# Mutating a minibinder against dTDP-4-dehydrorhamnose 3,5-epimerase

The target is dTDP-4-dehydrorhamnose 3,5-epimerase from Fusobacterium necrophorum.

Target sequence: MSKYQKIETSLRELYIVTSPFYPDSRGFFSEMYHKKEFAKIGFTKEFVQDNYSCSKRGVLRGLHFQKKHPQEKLLRVLKGRILDVVLDLRMGSESFGKYFSIELSAENQKMLYIPAGMAHGFLSLEEDTKVFYNLKKYLNFCSYI

Starting binder sequence: MEIKVKMLVPRSAASEVLRELSEVADKNGLELDVREVTRKAKRAKELGDEEWVWVELRIRERQ

Folding the sequences together gives this model.
Amino acid sequence: MSKYQKIETSLRELYIVTSPFYPDSRGFFSEMYHKKEFAKIGFTKEFVQDNYSCSKRGVLRGLHFQKKHPQEKLLRVLKGRILDVVLDLRMGSESFGKYFSIELSAENQKMLYIPAGMAHGFLSLEEDTKVFYNLKKYLNFCSYI
Amino acid sequence: MEIKVKMLVPRSAASEVLRELSEVADKNGLELDVREVTRKAKRAKELGDEEWVWVELRIRERQ
């Protein structure tokens, strides 16, 4: 029994992830990542790098894809809103060439787990939208853009 | 203000992805114009047999 929920999407192994959320009169507290609890829902590999970005309204980032050293990502929005887009590029997948999109925001507190083999990007829908990523493989920023 | 963006997308998915981006942008007061689509990026070999295209976009606030 994990504190986190993994919700299936139309793309196999692409998951919406929800975290524990504890509101009170002061605001809220949330456990965004817990290694042992994530392992209970099948996320057993360690994340090795965390990234943080701030994007102006209307900025589009991506789509990004690495065939060599493929990236697994867990992302969430700390402030603002994005339209997140993911394309399945896994050879042999029933959904190869299909895409999925979802609004992620600080208000809806949804996280998205993106498995290896998918291309990813987002459109910032608000000024100063802040996105936080956990990555399974190291990302060299110069190679990523 | 106008933001110029290039994105790399599989040719087979480009029209659907661009349509989704345009629709959501429009609902949020943003205009998204496709300015140029060019064939085959240099990274095509790394990306398997799928042909990828560069799409140049301009994004600006309506008004």
């Amino acid at each position: 029994m994990s504190k986190y929920q993994k919700i299936e999407t139309s793309l196999r192994e692409l998951y919406i992830v929800t975290s524990p959320f504890y509101p009170d009169s002061r605001g809220f507290f949330s456990e965004m990542y817990h290694k042992k609890e994530f392992a209970k829902i099948g996320f057993t590999k360690e994340f090795v790098q965390d990234n943080y970005s701030c994007s102006k309204r209307g900025v589009l980032r991506g789509l990004h894809f690495q065939k060599k050293h493929p990236q697994e990502k867990l992302l969430r929005v700390l402030k603002g809103r994005i339209l997140d887009v993911v394309l399945d590029l896994r050879m042999g997948s029933e959904s190869f060439g299909k895409y999925f999109s979802i609004e992620l925001s600080a208000e809806n507190q949804k996280m998205l787990y993106i498995p290896a083999g998918m291309a990813h990007g987002f459109l910032s829908l608000e000024e100063d939208t802040k996105v936080f990523y956990n990555l399974k493989k190291y990302l060299n920023f110069c190679s990523y853009i | 203000m106008e933001i110029k963006v290039k994105m790399l997308v599989p040719r087979s998915a480009a029209s659907e992805v661009l349509r989704e981006l345009s629709e959501v942008a429009d609902k949020n007061g943003l205009e998204l114009d496709v300015r140029e689509v060019t064939r085959k990026a240099k990274r095509a070999k790394e990306l398997g047999d799928e042909e990828w295209v560069w799409v140049e976009l301009r994004i600006r606030e309506r008004q």

All structures and binding changes described here are computed predictions, not measurements.

## Glu20 to Tyr

Glu20, on the binder's helix, hydrogen-bonds to the target's Tyr99 and Ser101 and rests against both. Would Glu20 to Tyr be a gain or a loss for binding?

Prediction: A loss. The mutant cannot be placed reliably on the target, so its contacts are unknown. A rigid aromatic ring probably cannot reproduce the carboxylate's hydrogen bonds. The starting design remains the running best.

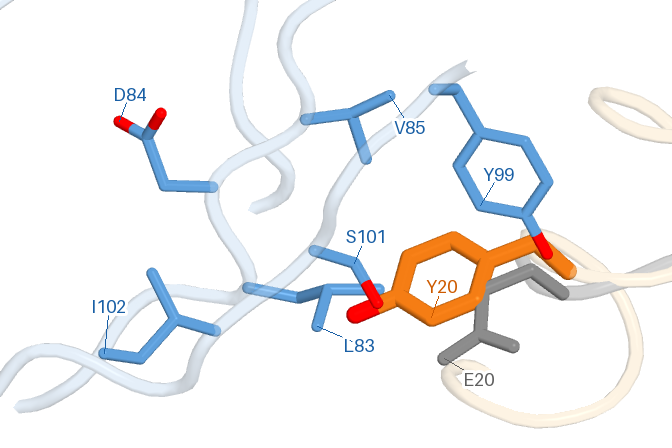
Glu20 to Tyr is laid onto the earlier pose, with the old side chain in gray, the new one in orange and target residues, including Tyr99 and Ser101, in blue. These views use one predicted model apiece and draw its polar contacts as dashes; the discussion ignores those that don't recur across predictions.

## Val24 to Ile and Leu30 to Ile

The binder's helical Val24 touches target Leu83 and Leu125, while Leu30, on its second strand, lies against target Arg57 and Gly58. Is changing both to Ile predicted to strengthen or weaken binding?

Prediction: Weaken it. No dependable binding arrangement emerges, and the pair is dropped. Both sites stay hydrophobic, which suggests a problem of size or branching, though either mutation could be responsible.

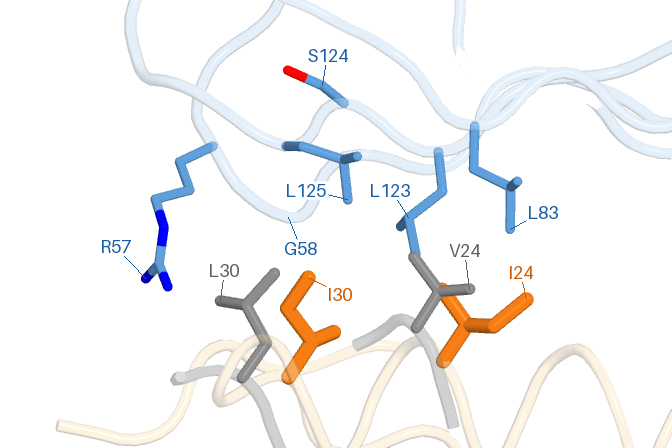
Val24 to Ile and Leu30 to Ile appear with target Arg57, Gly58, Leu83 and Leu125.

## Trp52 to Asn

Trp52, on the binder's third strand, sits against the target's Phe65 and Leu89. If we introduce Trp52 to Asn, should we expect the binder to improve?

Prediction: No, expect a decline. The mutant's position on the target is uncertain. A small polar amide is probably a poor substitute for a broad ring covering two hydrophobic side chains, and Trp52 stays.

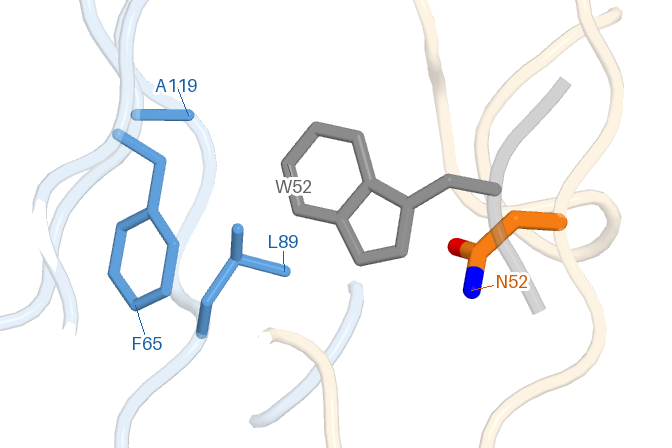
Trp52 to Asn is shown beside target Phe65, Leu89 and Ala119.

## Val5 to Ile and Lys45 to Leu

Val5, on the binder's first strand, contacts target Leu60, and the binder's loop residue Lys45 grazes target Lys67. Could Val5 to Ile with Lys45 to Leu cost the binder some of its grip?

Prediction: Yes, the modelled grip loosens. There is no trustworthy pose to explain why. Ile might crowd Leu60, or Leu might suit the loop poorly, but the effects cannot be separated. Neither mutation is kept.

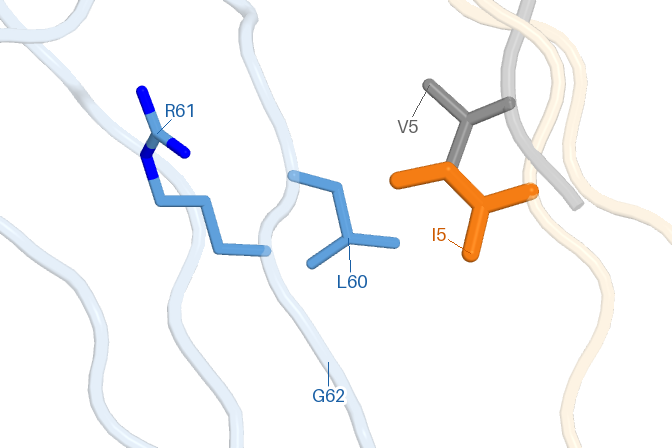
Val5 to Ile is drawn with target Leu60, Arg61 and Gly62.

## Leu8 to Ile and Asn28 to Asp

Leu8, on the binder's first strand, only brushes target Leu63. Asn28, on its helix, hydrogen-bonds to target Arg81, has a backbone hydrogen bond with Arg57 and touches Leu125. Would Leu8 to Ile with Asn28 to Asp be a gain or a loss?

Prediction: A loss. The new contacts are unresolved, and the pair is set aside. Asp looks attractive near two arginines, but it gives up the amide's ability to donate hydrogen bonds. That could matter, as could the altered branching at position 8.

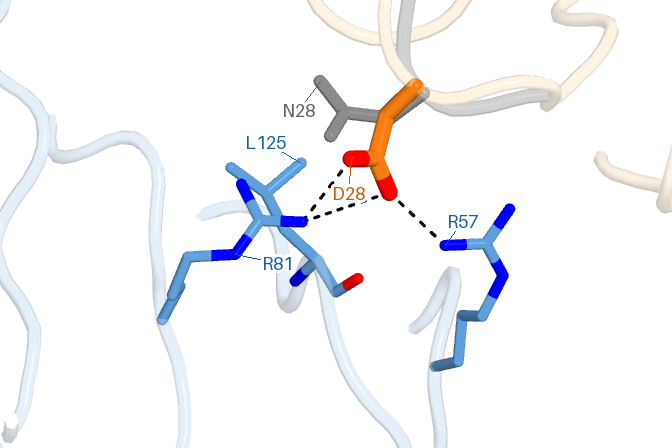
Asn28 to Asp appears among target Arg57, Arg81 and Leu125.

## Glu20 to Phe and Leu30 to Asp

Binder Glu20 hydrogen-bonds to target Tyr99 and Ser101, and binder Leu30 leans on target Arg57 and Gly58. Is a mutant with Phe at 20 and Asp at 30 predicted to bind more strongly or more weakly?

Prediction: More weakly. It finds no convincing placement and is discarded. Phe has no polar group to replace the carboxylate, and Asp puts a charge where a nonpolar contact was, so both may contribute.

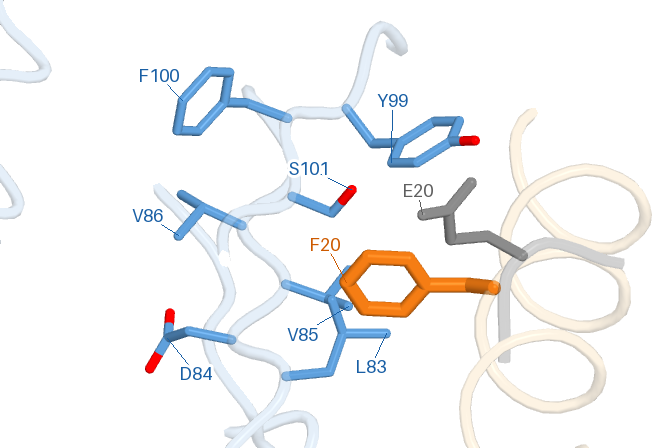
Glu20 to Phe is overlaid on the earlier pose near target Val85, Tyr99 and Ser101.

## Glu46 to Met

Glu46, in a binder loop, makes only glancing contact with target Lys67. Should we expect Glu46 to Met to improve the binder?

Prediction: No, expect a decline. The modelled complex is too uncertain to read, and the faint original contact explains little. This loop position may prefer a polar side chain. The running best is unchanged.

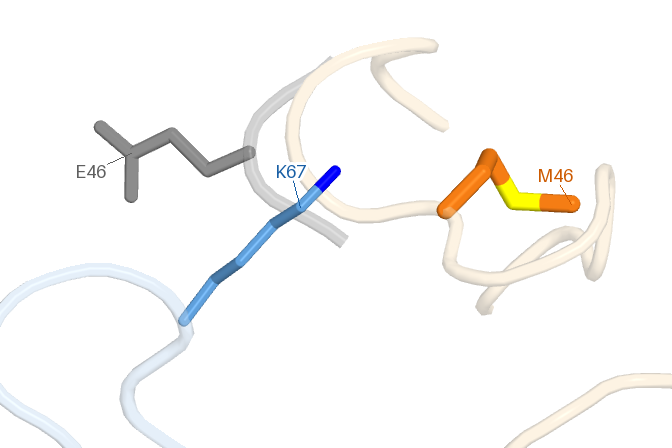
Glu46 to Met is placed on the earlier pose beside target Lys67.

## Arg43 to Trp and Glu46 to Gln

In the same binder loop, Arg43 has no consistent contact with the target, while Glu46 just reaches target Lys67. Could Arg43 to Trp with Glu46 to Gln loosen the binder's hold?

Prediction: No, the predicted hold stays about as before. Neither new residue engages the target steadily. Elsewhere, binder Met7 gains contact with target Leu63, and binder Glu61 comes near the like-charged target Glu127. Binder Pro10 loses its packing against target Leu89, as does binder Glu20 against Tyr99 and Ser101.

Gln may preserve a useful polarity that Met lacks, although the accompanying Trp clouds that comparison. The pair is not carried forward.

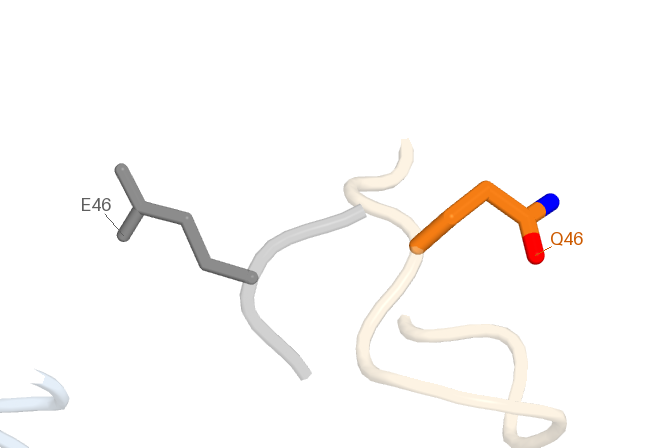
Glu46 to Gln is shown with the old binder laid onto the new pose and no target residue near enough to draw.

## Val17 to Ile and Leu21 to Phe

On the binder's helix, Val17 scarcely reaches target Val85, and Leu21 contacts target Leu60. Would Val17 to Ile with Leu21 to Phe be a gain or a loss for binding?

Prediction: A large gain. Ile17 now nestles against target Val85 and Tyr99, while Phe21 keeps Leu60 and adds Leu83, Val85, Phe122 and Leu123. Binder Leu8 also gains a backbone-to-backbone hydrogen bond with target Gly62 and a contact with Ile145.

The larger side chains appear to fill a hydrophobic patch on the target's strands that was only partly covered, perhaps helping the binder's first strand settle too. Neither mutation can take the credit alone. This double mutant becomes the running best.

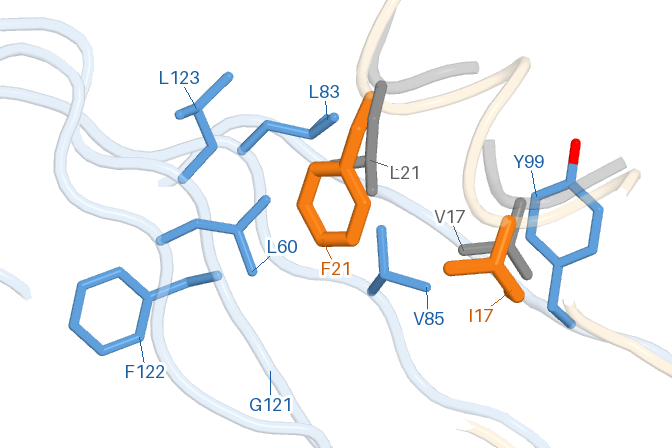
Val17 to Ile and Leu21 to Phe are shown with target Leu60, Leu83, Val85, Tyr99, Phe122 and Leu123.

## Lys42 to Tyr

In the new running best, the binder's loop residue Lys42 rests on target Ile145. Is Lys42 to Tyr predicted to strengthen or weaken binding?

Prediction: Weaken it greatly. The mutant has no well-defined pose. Lysine's slender, flexible chain may lie along Ile145 in a way that a stiff ring cannot. Lys42 is retained.

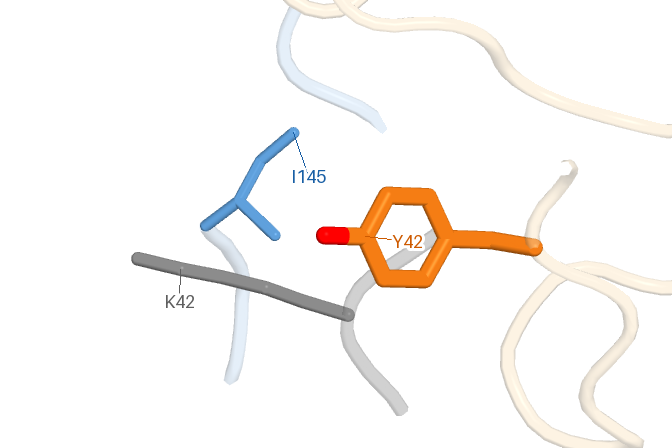
Lys42 to Tyr is superimposed on the earlier pose next to target Ile145.

## Glu20 to Asp and Glu50 to Asp

Binder Glu20 still hydrogen-bonds to target Tyr99 and Ser101, while Glu50, in a binder loop, skims target Phe96. If we shorten both to Asp, should we expect an improvement?

Prediction: No, expect a steep decline. No contacts can be assigned with confidence, and both glutamates stay. Asp keeps the charge but may fall short of the partners of position 20. A need for glutamate's reach and polarity would also fit the Tyr and Phe results, though position 50 could share the blame.

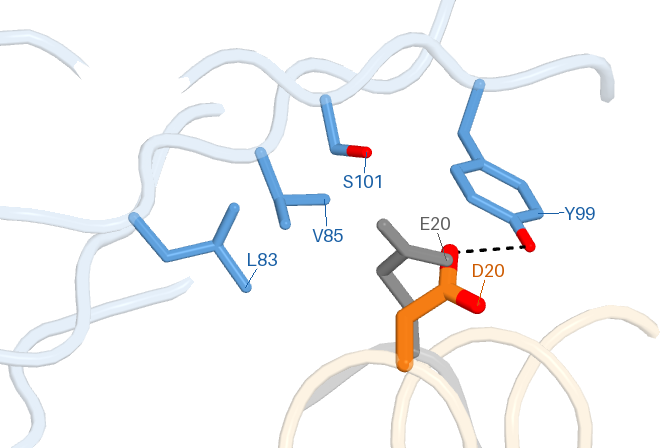
Glu20 to Asp appears with target Leu83, Val85, Tyr99 and Ser101.

## Ala25 to Tyr and Glu61 to Tyr

The binder's helical Ala25 lightly touches target Leu123, and Glu61, on its third strand, forms a salt bridge with target Arg57. Could changing both to Tyr cost the binder some grip?

Prediction: Yes, the computed grip loosens sharply. How this mutant would sit is unclear. Tyr25 may be too bulky for the space around alanine, and Tyr61 cannot supply the salt bridge. Either could account for the loss, and neither is kept.

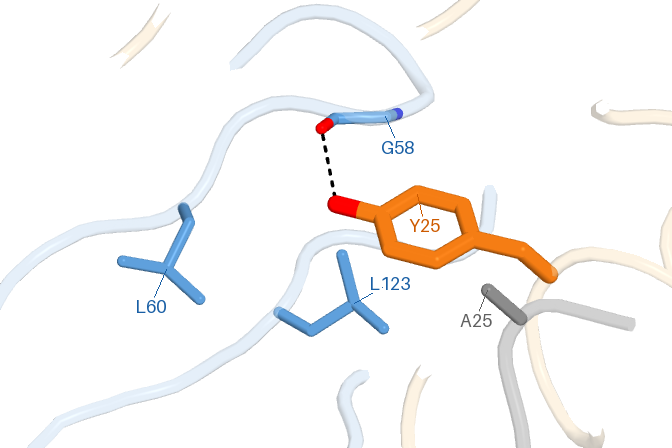
Ala25 to Tyr is drawn near target Gly58, Leu60 and Leu123.

## Leu30 to Asp

In the running best, binder Leu30 lies against target Arg57. Would Leu30 to Asp on its own be a gain or a loss?

Prediction: A large loss. The complex is not reliably modelled, so there is no evidence of a new salt bridge to Arg57. Leucine probably suits the nonpolar part of the arginine and may also support the binder's own core. The earlier Ile mutant hints that shape could count too, though it carried a second mutation. Leu30 stays.

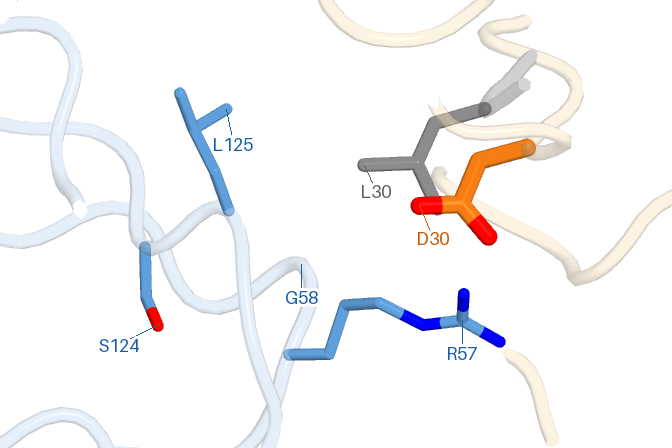
Leu30 to Asp is shown with target Arg57, Gly58, Ser124 and Leu125.

## Ile17 to Met

Ile17, on the binder's helix, contacts target Val85 and Tyr99. Is Ile17 to Met predicted to strengthen or weaken binding?

Prediction: Weaken it substantially. No credible docking arrangement results. Met is hydrophobic but longer and more flexible, so the site may favor a compact, branched side chain such as Ile or the original Val. The running best keeps Ile17.

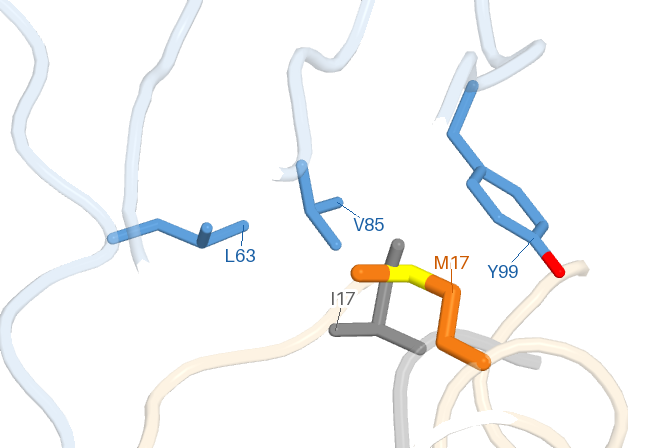
Ile17 to Met appears beside target Leu63, Val85 and Tyr99.

## Lys42 to Trp

Binder Lys42 reaches from its loop to target Ile145. If we introduce Lys42 to Trp, should we expect the binder to improve?

Prediction: No, expect a decline. Trp42 makes no lasting contact with the target, so its position no longer engages Ile145. As with Tyr, a bulky ring seems unable to stand in for the flexible lysine, and the mutation is dropped.

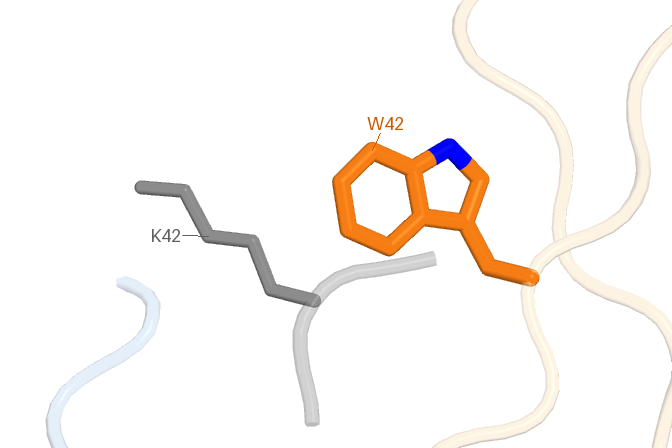
Lys42 to Trp is shown with the old binder overlaid on the new pose and no target residue within drawing range.

## Ile59 to Val

Ile59, on the binder's third strand, sits against target Gly58. Could Ile59 to Val cost the binder some of its grip?

Prediction: No, the predicted grip tightens. Val59 still meets Gly58, while binder Leu8 loses its contact with target Ile145. These contacts do not explain the gain, though a smaller side chain may fit more comfortably against the backbone at glycine. Val59 joins Ile17 and Phe21 in the running best.

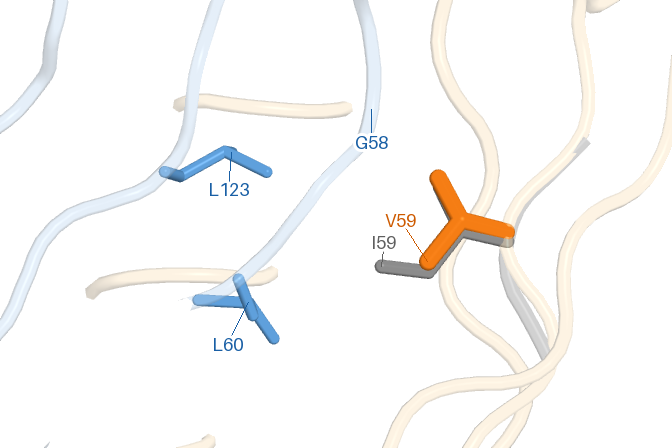
Ile59 to Val is drawn with target Gly58, Leu60 and Leu123.

## Val53 to Pro

Val53 follows Trp52 on the binder's third strand and has no regular contact with the target. Would Val53 to Pro be a gain or a loss?

Prediction: A large loss. Pro53 makes no steady target contact either, but binder Val9 loses target Leu63 and binder Met7 picks up target Gly62. Proline restricts the backbone and lacks an amide hydrogen, so it may distort the binder's sheet and shift the interface indirectly. Val53 is retained.

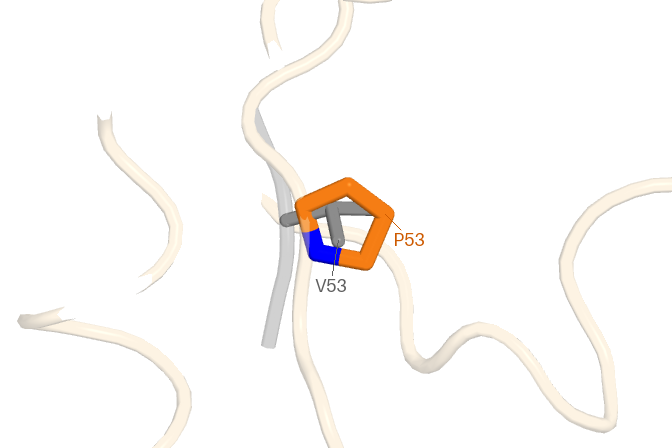
Val53 to Pro is shown with no target residue close enough to include.

## What this target wants from a binder

The best design overall carries Val17 to Ile, Leu21 to Phe and Ile59 to Val. It is predicted to bind far better than the starting design, with a confidently modelled interface.

Final binder sequence: MEIKVKMLVPRSAASEILREFSEVADKNGLELDVREVTRKAKRAKELGDEEWVWVELRVRERQ

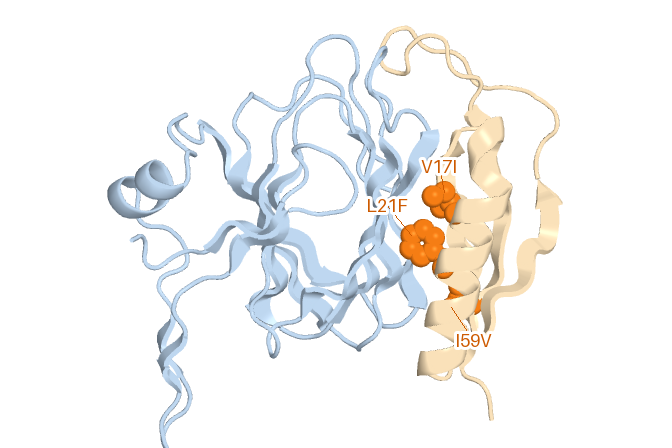
The final complex shows the target in pale blue and the binder in pale orange, with the changed side chains Ile17, Phe21 and Val59 as orange spheres.

The predictions favor a helix that covers the target's hydrophobic strands. Branched Ile17 and aromatic Phe21 together span target Leu60, Leu83, Val85, Tyr99, Phe122 and Leu123, and binder Val24 extends the cover to Leu125. The binder's strands add nonpolar contacts: Val5, Met7 and Leu57 on target Leu60, Leu30 on Arg57, a small Val59 on Gly58 and a broad Trp52 on Phe65 and Leu89.

Around these, the favored design keeps well-placed polar groups, with binder Glu20 reaching target Tyr99 and Ser101, Asn28 reaching Arg81 and Glu61 pairing with Arg57. Backbone hydrogen bonds join binder Leu8 to target Gly62 and Leu63, and binder Glu46 to target Lys67.

The predictions disfavor aromatic rings at binder positions 20 and 42, Met at 17 or 46, Asp at 30, a small polar residue at 52 and Pro within the strand at 53. They favor added bulk where a hydrophobic patch has room for it, and suggest that matching charge or hydrophobicity is not enough without a matching shape.